The target is a DUF4806 domain-containing protein from the melanogaster group.

Target sequence: MEKRSERIRQRLRAAQLEENTKQAASNMALVNKVLLGGKAKNVPEDEAFPVSSDKDLVALELKISESEESKKRYIKAVTKLLKRNNLSKTIKSVMAEQLLCAYNISGRNGRKALKSFPQFFSVLIDCIGSLVGQQAAERALSHALGCVKNNANKKKKKTM

Starting nanobody, numbered sequentially along the chain: QVQLQESGGGLVQAGGSLRLSCTYSGQISSIFAMGWFRQAPGKERETVATIFLAVGVTQYADAVKGRFTISRDNAKDTVYLEMNSLKPEDTAVYYCASALKGTLLSTFSNWGQGTQVTVSS

In silico complex, binder last:
Amino acid sequence: MEKRSERIRQRLRAAQLEENTKQAASNMALVNKVLLGGKAKNVPEDEAFPVSSDKDLVALELKISESEESKKRYIKAVTKLLKRNNLSKTIKSVMAEQLLCAYNISGRNGRKALKSFPQFFSVLIDCIGSLVGQQAAERALSHALGCVKNNANKKKKKTM
Amino acid sequence: QVQLQESGGGLVQAGGSLRLSCTYSGQISSIFAMGWFRQAPGKERETVATIFLAVGVTQYADAVKGRFTISRDNAKDTVYLEMNSLKPEDTAVYYCASALKGTLLSTFSNWGQGTQVTVSS
Repeated sequence: MEKRSERIRQRLRAAQLEENTKQAASNMALVNKVLLGGKAKNVPEDEAFPVSSDKDLVALELKISESEESKKRYIKAVTKLLKRNNLSKTIKSVMAEQLLCAYNISGRNGRKALKSFPQFFSVLIDCIGSLVGQQAAERALSHALGCVKNNANKKKKKTM
Repeated sequence: QVQLQESGGGLVQAGGSLRLSCTYSGQISSIFAMGWFRQAPGKERETVATIFLAVGVTQYADAVKGRFTISRDNAKDTVYLEMNSLKPEDTAVYYCASALKGTLLSTFSNWGQGTQVTVSS
């Protein structure tokens, strides 16, 4: 009785997810049409980096979101840019330093949240996880962001 | 859940201006993007403008660039569409919609009831 009821609930949840997925694909086409505006840009993934503005980051999120194939291409491109033994330096090849300094993972302390871009965040975590292990990936990212911010603050003190 | 309430539609002469409002409530932190869409009789619904709430990035359909502005007021939990230099072809029902954070990014899953905008020549 309880196992049958749970299977029915699981089937209902799966049916709802499938319908939500179909509706998401239709709505994504509407948003992408506005973002692509009157011009389609087929920029190779290697040339999209580093992203240097919030506008470029939104555009990147939408490009990753187009398909699983697109997401896999971006994982491959970002993985080429990152190095395990110098993540705080190589992350700047993915996002420009001033953009990295405006963000943290969760958006605390007056900064913007990387988790507000869930597909790009997923790409980052997948790539970093392949370098340091999936359970350590979010911590390694947070540490790299902290290092970038510390180095940026030292540069400002030297030039001020 | 997120609730949307639209207002500000009406009748306006060509060349005139109008401001639409969309107030959102409920689980506001779950909103990824807000958008304005329109549908004229016998035509498909089309995107007018979107705003990504975390970063304030905006996008516009070519037909409205330079004439329409999407904006937000965080204190009022409201998104606006300021429409200037209105043309008869802007006549449509305008809808506010929200896209929520989740595994399916940019899904506009919550829609308002729509507000009529009529531009007379």

Every structure and outcome here reflects how a computer model saw the interface, and none was measured in a lab.

The first mutant combined G102S, L104F and S109A in CDR3. Gly102 had grazed the target's Pro118, while Leu104 and Ser109 had no lasting contacts. The modelled interaction was essentially unchanged, so the starting design remained the reference, the best design so far. In a shifted pose, Phe104 lay against target Ser67 and Glu68 and made a backbone hydrogen bond with Glu66. Lost packing on target Val31 and Leu35 may have cancelled that gain.

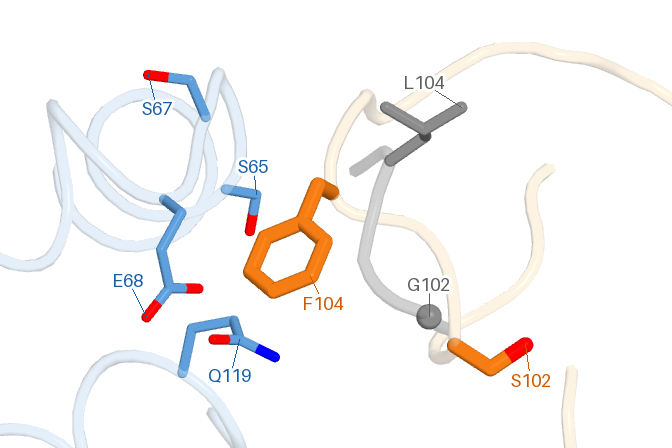
L104F and G102S near target Ser65, Ser67, Glu68 and Gln119, with old side chains gray, new ones orange and target residues blue. In every panel, a dashed line is a polar contact in that particular model; a bond that most other predictions lack is treated as absent in the text.

Next came F32Y in CDR1, with L105I and T107S. Phe32 had rested on target Glu61 and Thr107 on Ala24, while Leu105 brushed Met28 and Ser65. The calculation disfavored this mutant. It yielded no reliable pose, so these modest chemical changes could not be assessed separately.

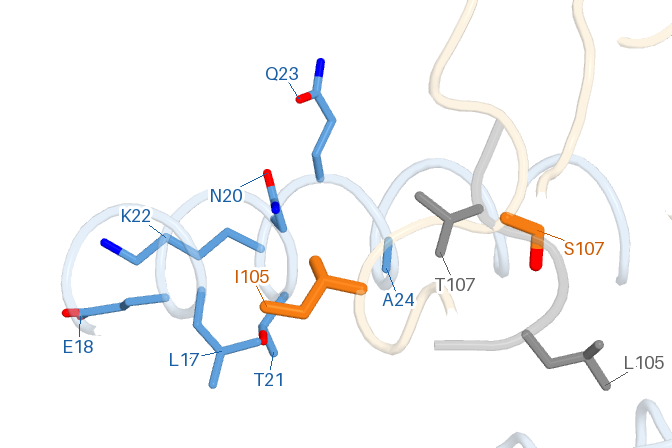
L105I and T107S overlaid on the reference pose near target Thr21, Gln23 and Ala24.

L105W, S106L and F108R enlarged two CDR3 residues that skimmed target Met28 and replaced Phe108, which covered Val31 and hydrogen-bonded through its backbone to Asn27. The modelled interaction got weaker, with no dependable placement. Tryptophan may have crowded the loop, or arginine may have suited the nonpolar Val31 poorly.

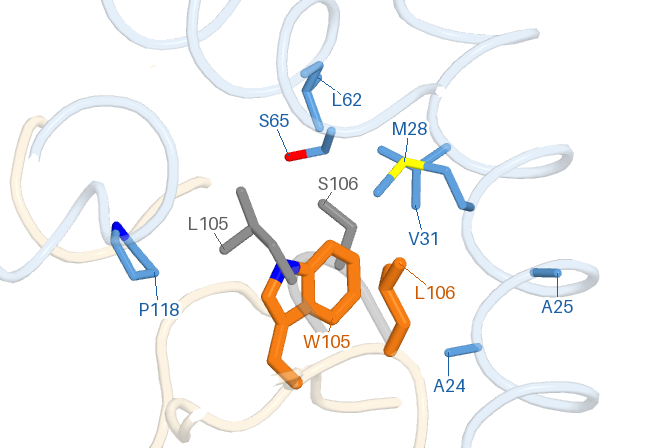
L105W and S106L overlaid on the reference pose near target Met28, Val31 and Leu62.

V57K was paired with G102S, the position near target Pro118. Val57, in CDR2, had sat against target Asp54, Lys55 and Val58. This mutant was strongly disfavored, and its pose was uncertain. Since G102S had been tolerated in the first mutant, suspicion fell on the lysine, which put a positive charge beside target Lys55.

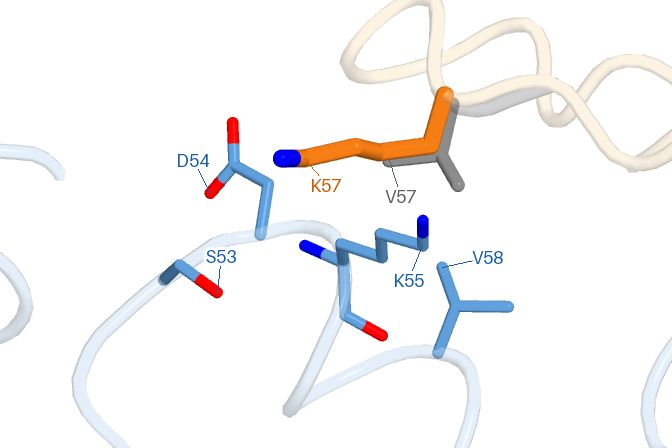
V57K overlaid on the reference pose near target Asp54, Lys55 and Val58.

F52R and A54S also altered CDR2, where Phe52 covered target Val58 and Leu62 and Ala54 just reached Ser116. The modelled interaction became much weaker. No trustworthy pose emerged, plausibly because arginine's charge would be costly to bury against aliphatic side chains.

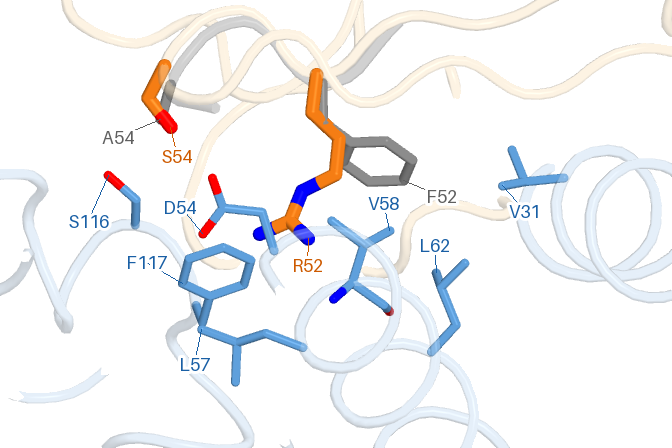
F52R and A54S overlaid on the reference pose near target Val58, Leu62 and Ser116.

F32Y was then joined by V57D, changing the residues that met target Glu61 and the patch of Asp54, Lys55 and Val58. The calculation strongly disfavored the pair and could not place the mutant with confidence. Both charges had now fared badly at binder position 57, suggesting a need for nonpolar packing, though neither was tested alone.

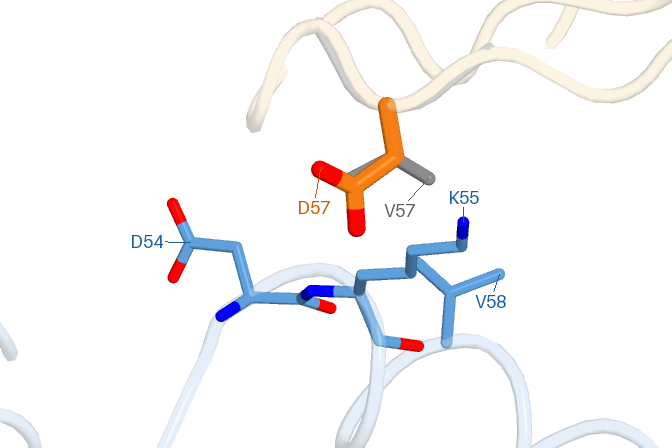
V57D overlaid on the reference pose near target Asp54, Lys55 and Val58.

F32Y and G102Y put tyrosines where the binder had leaned on target Glu61 and grazed Pro118. A weaker modelled interaction resulted. Tyr102 did settle against Pro118, but Tyr32 only skimmed Glu61, Leu62 and Ser116. The added hydroxyl may have kept the ring at position 32 from seating closely.

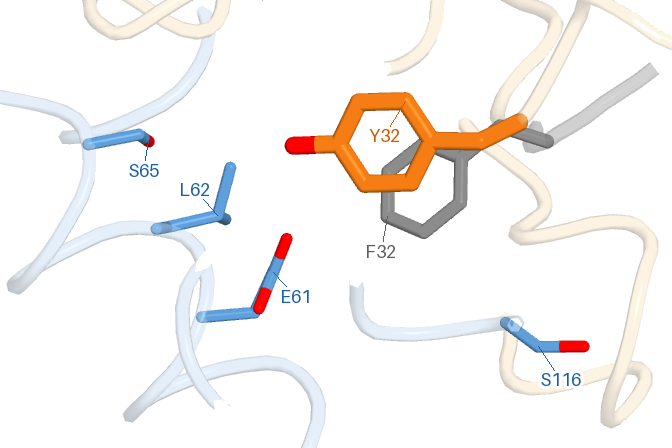
F32Y near target Glu61, Leu62, Ser65 and Ser116.

L105G and S106L moved bulk one step along CDR3, where both old residues had lightly touched target Met28, and Leu105 also Ser65. The modelled interaction grew much stronger, and this mutant became the reference. The pose shifted: Gly105 made backbone hydrogen bonds with target Ser65, while Leu106 packed on Asn27 and Leu62 and bonded to Asn27 through its backbone. Binder Phe32 also gained Leu62 and Phe117, and Lys101 gained Pro118. Glycine probably let the loop approach closely enough for leucine to fit, since S106L had brought no benefit alongside Trp105 and Arg108.

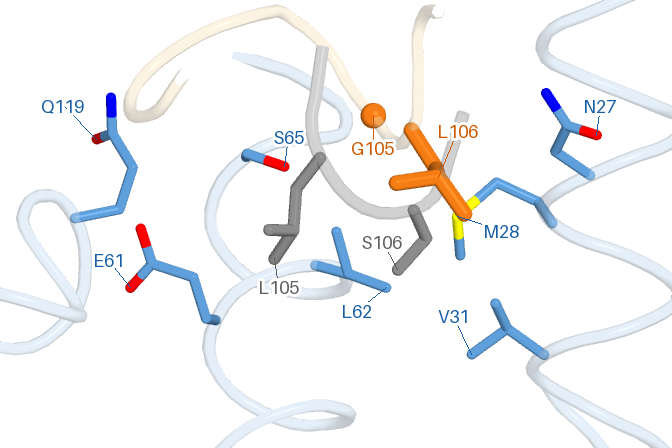
S106L and L105G near target Asn27, Met28, Leu62 and Ser65.

K101Q and L106T replaced the lysine lying on target Ser116 and Pro118 and the leucine on Asn27 and Leu62. The calculation disfavored them by a wide margin. Both new residues made only glancing contacts, and in the altered pose Phe32 left target Leu62 and Phe117. The shorter side chains apparently could not hold the loop in place.

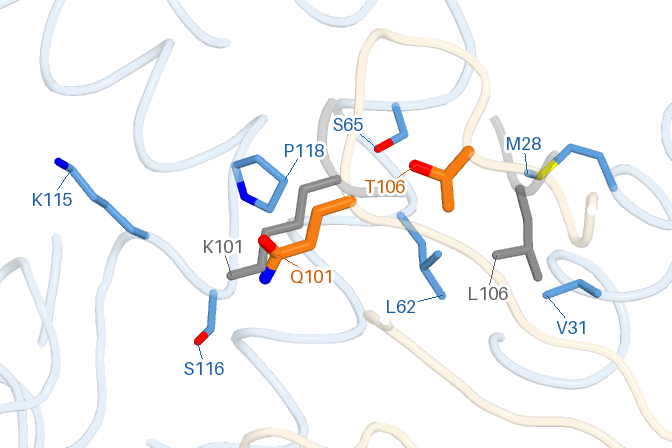
L106T and K101Q near target Met28, Leu62, Ser116 and Pro118.

F32Y was tried with Q59N in CDR2. Phe32 now bridged target Glu61, Leu62 and Phe117, and Gln59 lay along Leu30, Val31 and Val34. The modelled interaction weakened sharply. The binder shifted, with Tyr32 hydrogen-bonding to Glu61 in place of its packing and Asn59 moving to Leu35. A polar bond was seemingly poor compensation for the lost nonpolar contact.

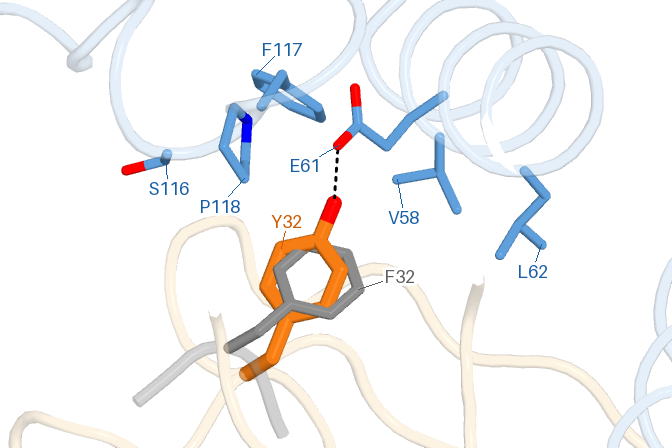
F32Y near target Glu61, Leu62 and Phe117.

V55R, G102T and L106Y each added bulk. Val55 had packed on target Asp54 and Phe117, Gly102 had brushed Pro118 and Gln119, and Leu106 had met Asn27 and Leu62. The combination was heavily disfavored and had no reliable pose. Arginine might have paired with Asp54, but target Lys112 was also nearby, and any of the swaps could have caused crowding.

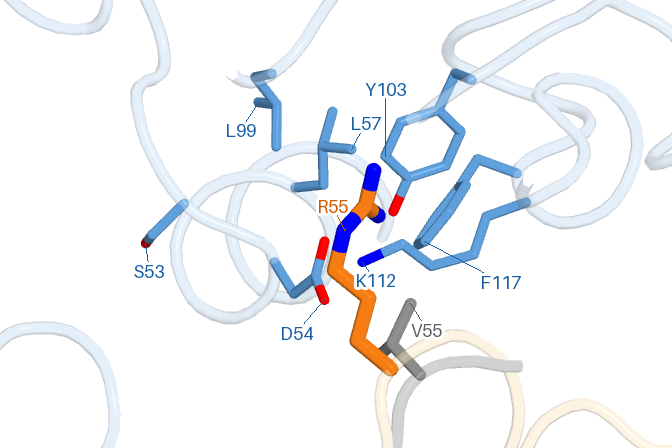
V55R overlaid on the reference pose near target Asp54, Lys112 and Phe117.

L104Y, L106M and F108W followed. Leu104 had skimmed target Ser65 through Ser67, Leu106 had packed on Asn27 and Leu62, and Phe108 on Asn27. The modelled interaction got weaker. After a shift in pose, Tyr104 reached Ser67 and Met106 kept Leu62, but Trp108 only grazed Val31. Losing the hold on Asn27, along with a Gly105 bond to Ser65, likely outweighed the gain.

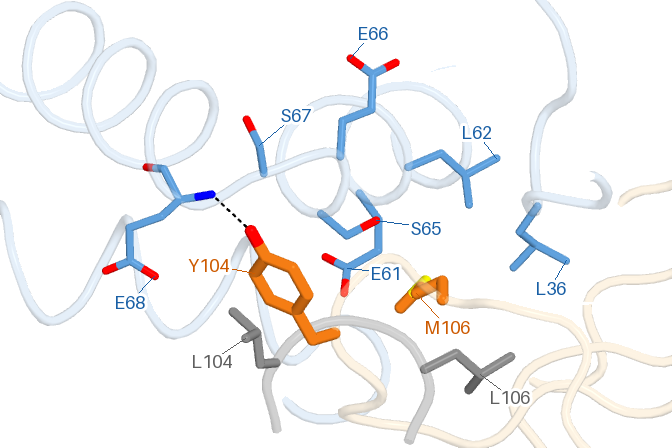
L106M and L104Y near target Leu62, Ser65 and Ser67.

F52V trimmed the ring covering target Val58 and Leu62, while T103V and L104F changed residues that hardly touched the Ser65 region. The calculation favored this mutant, making it the reference. Val52 kept Val58, the Val103 backbone bonded to target Gln119, and Phe104 spread over Ser65, Ser67, Glu68 and Lys71. The pose moved, bringing binder Phe32 and Ala33 onto Leu35. L104F had given no net gain in the first mutant, so any benefit probably depended on the remodelled loop or the accompanying swaps.

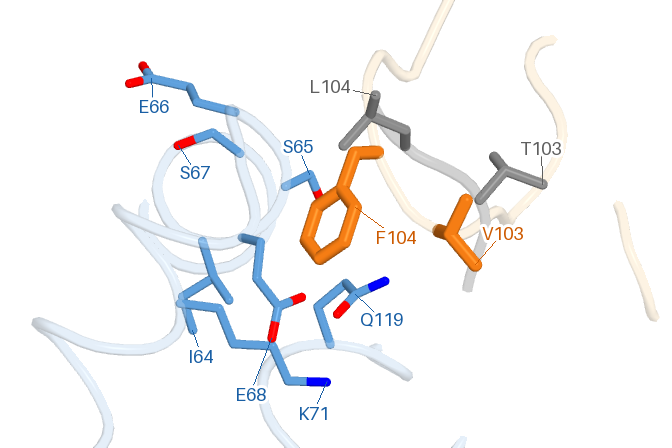
L104F and T103V near target Ser65, Ser67, Glu68, Lys71 and Gln119.

A99L and T107S changed a CDR3 alanine with no lasting target contact and a threonine resting on target Asn27. The modelled interaction strengthened, and the reference took both swaps. Leu99 reached Val31 as binder Leu106 left it, Ser107 kept Asn27, and Val55 gained Lys112. Leucine's longer nonpolar reach was a plausible cause, though it was not isolated.

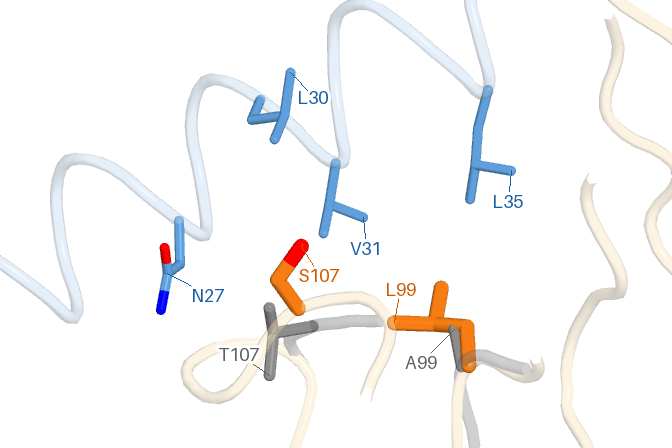
T107S and A99L near target Asn27, Leu30, Val31 and Leu35.

F32V and Q59W shrank the residue spanning target Leu35, Val58, Glu61 and Phe117 and enlarged the one running along Val34 to Gly37. The modelled interaction was far weaker, and the pose was uncertain. Valine may have left a gap, while tryptophan may have been too large for the helix end.

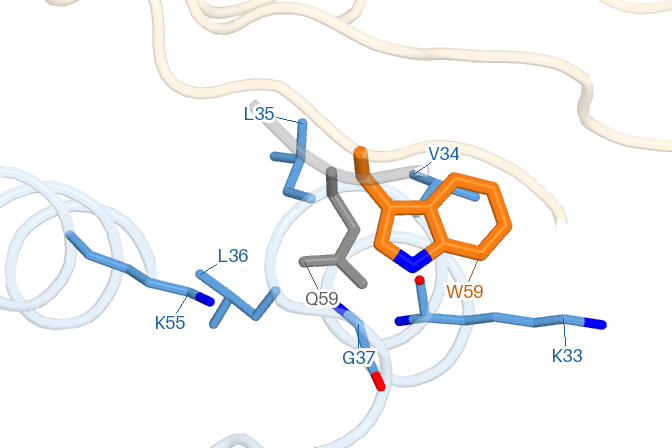
Q59W near target Val34, Leu35, Leu36 and Gly37.

F32N and S107D replaced that same phenylalanine and the serine against target Asn27. The calculation strongly disfavored them, giving no credible pose. Asparagine presumably could not cover the largely hydrophobic patch, and aspartate may have added the cost of burying a charge.

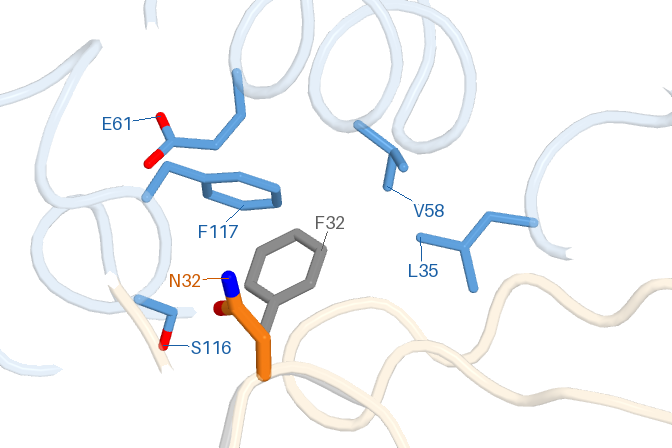
F32N overlaid on the reference pose near target Leu35, Val58, Glu61 and Phe117.

The best design overall carried F52V, A99L, T103V, L104F, L105G, S106L and T107S. Its predicted interface was confident, and the calculation favored it far above the start.

Final sequence: QVQLQESGGGLVQAGGSLRLSCTYSGQISSIFAMGWFRQAPGKERETVATIVLAVGVTQYADAVKGRFTISRDNAKDTVYLEMNSLKPEDTAVYYCASLLKGVFGLSFSNWGQGTQVTVSS

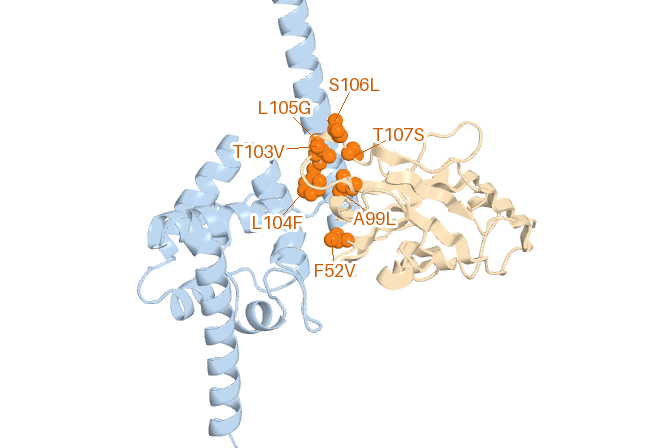
The final complex, with the target pale blue, the binder pale orange and side chains that differ from the start as orange spheres.

For this target, the predictions favored nonpolar coverage of the helical surfaces around its Val31, Val34, Leu35, Val58 and Leu62. Phenylalanine was preferred at binder position 32, against target Leu35, Val58, Glu61 and Phe117. Compact valines suited binder positions 52, 55 and 57, together covering target Asp54, Lys55, Val58 and Phe117. Binder Gln59 lay along Val34 to Gly37, with Thr47, Thr50 and Phe108 also meeting Val34.

In CDR3, the calculation favored Leu99 on target Val31, Lys101 on Pro118, and Phe104, which ended up against Met28, Glu61, Leu62 and Ser65. The largest gain came with Gly105 and Leu106. In the final model, the glycine backbone and a small Ser107 engaged target Asn27, while Leu106 was no longer a main contact.

The predictions argued against replacing binder Phe32, even with tyrosine, against charges at positions 52, 55, 57, 107 and 108, and against exchanging Gly105 or Leu106 for bulkier residues. Because every mutant combined swaps, these preferences are inferences from combinations.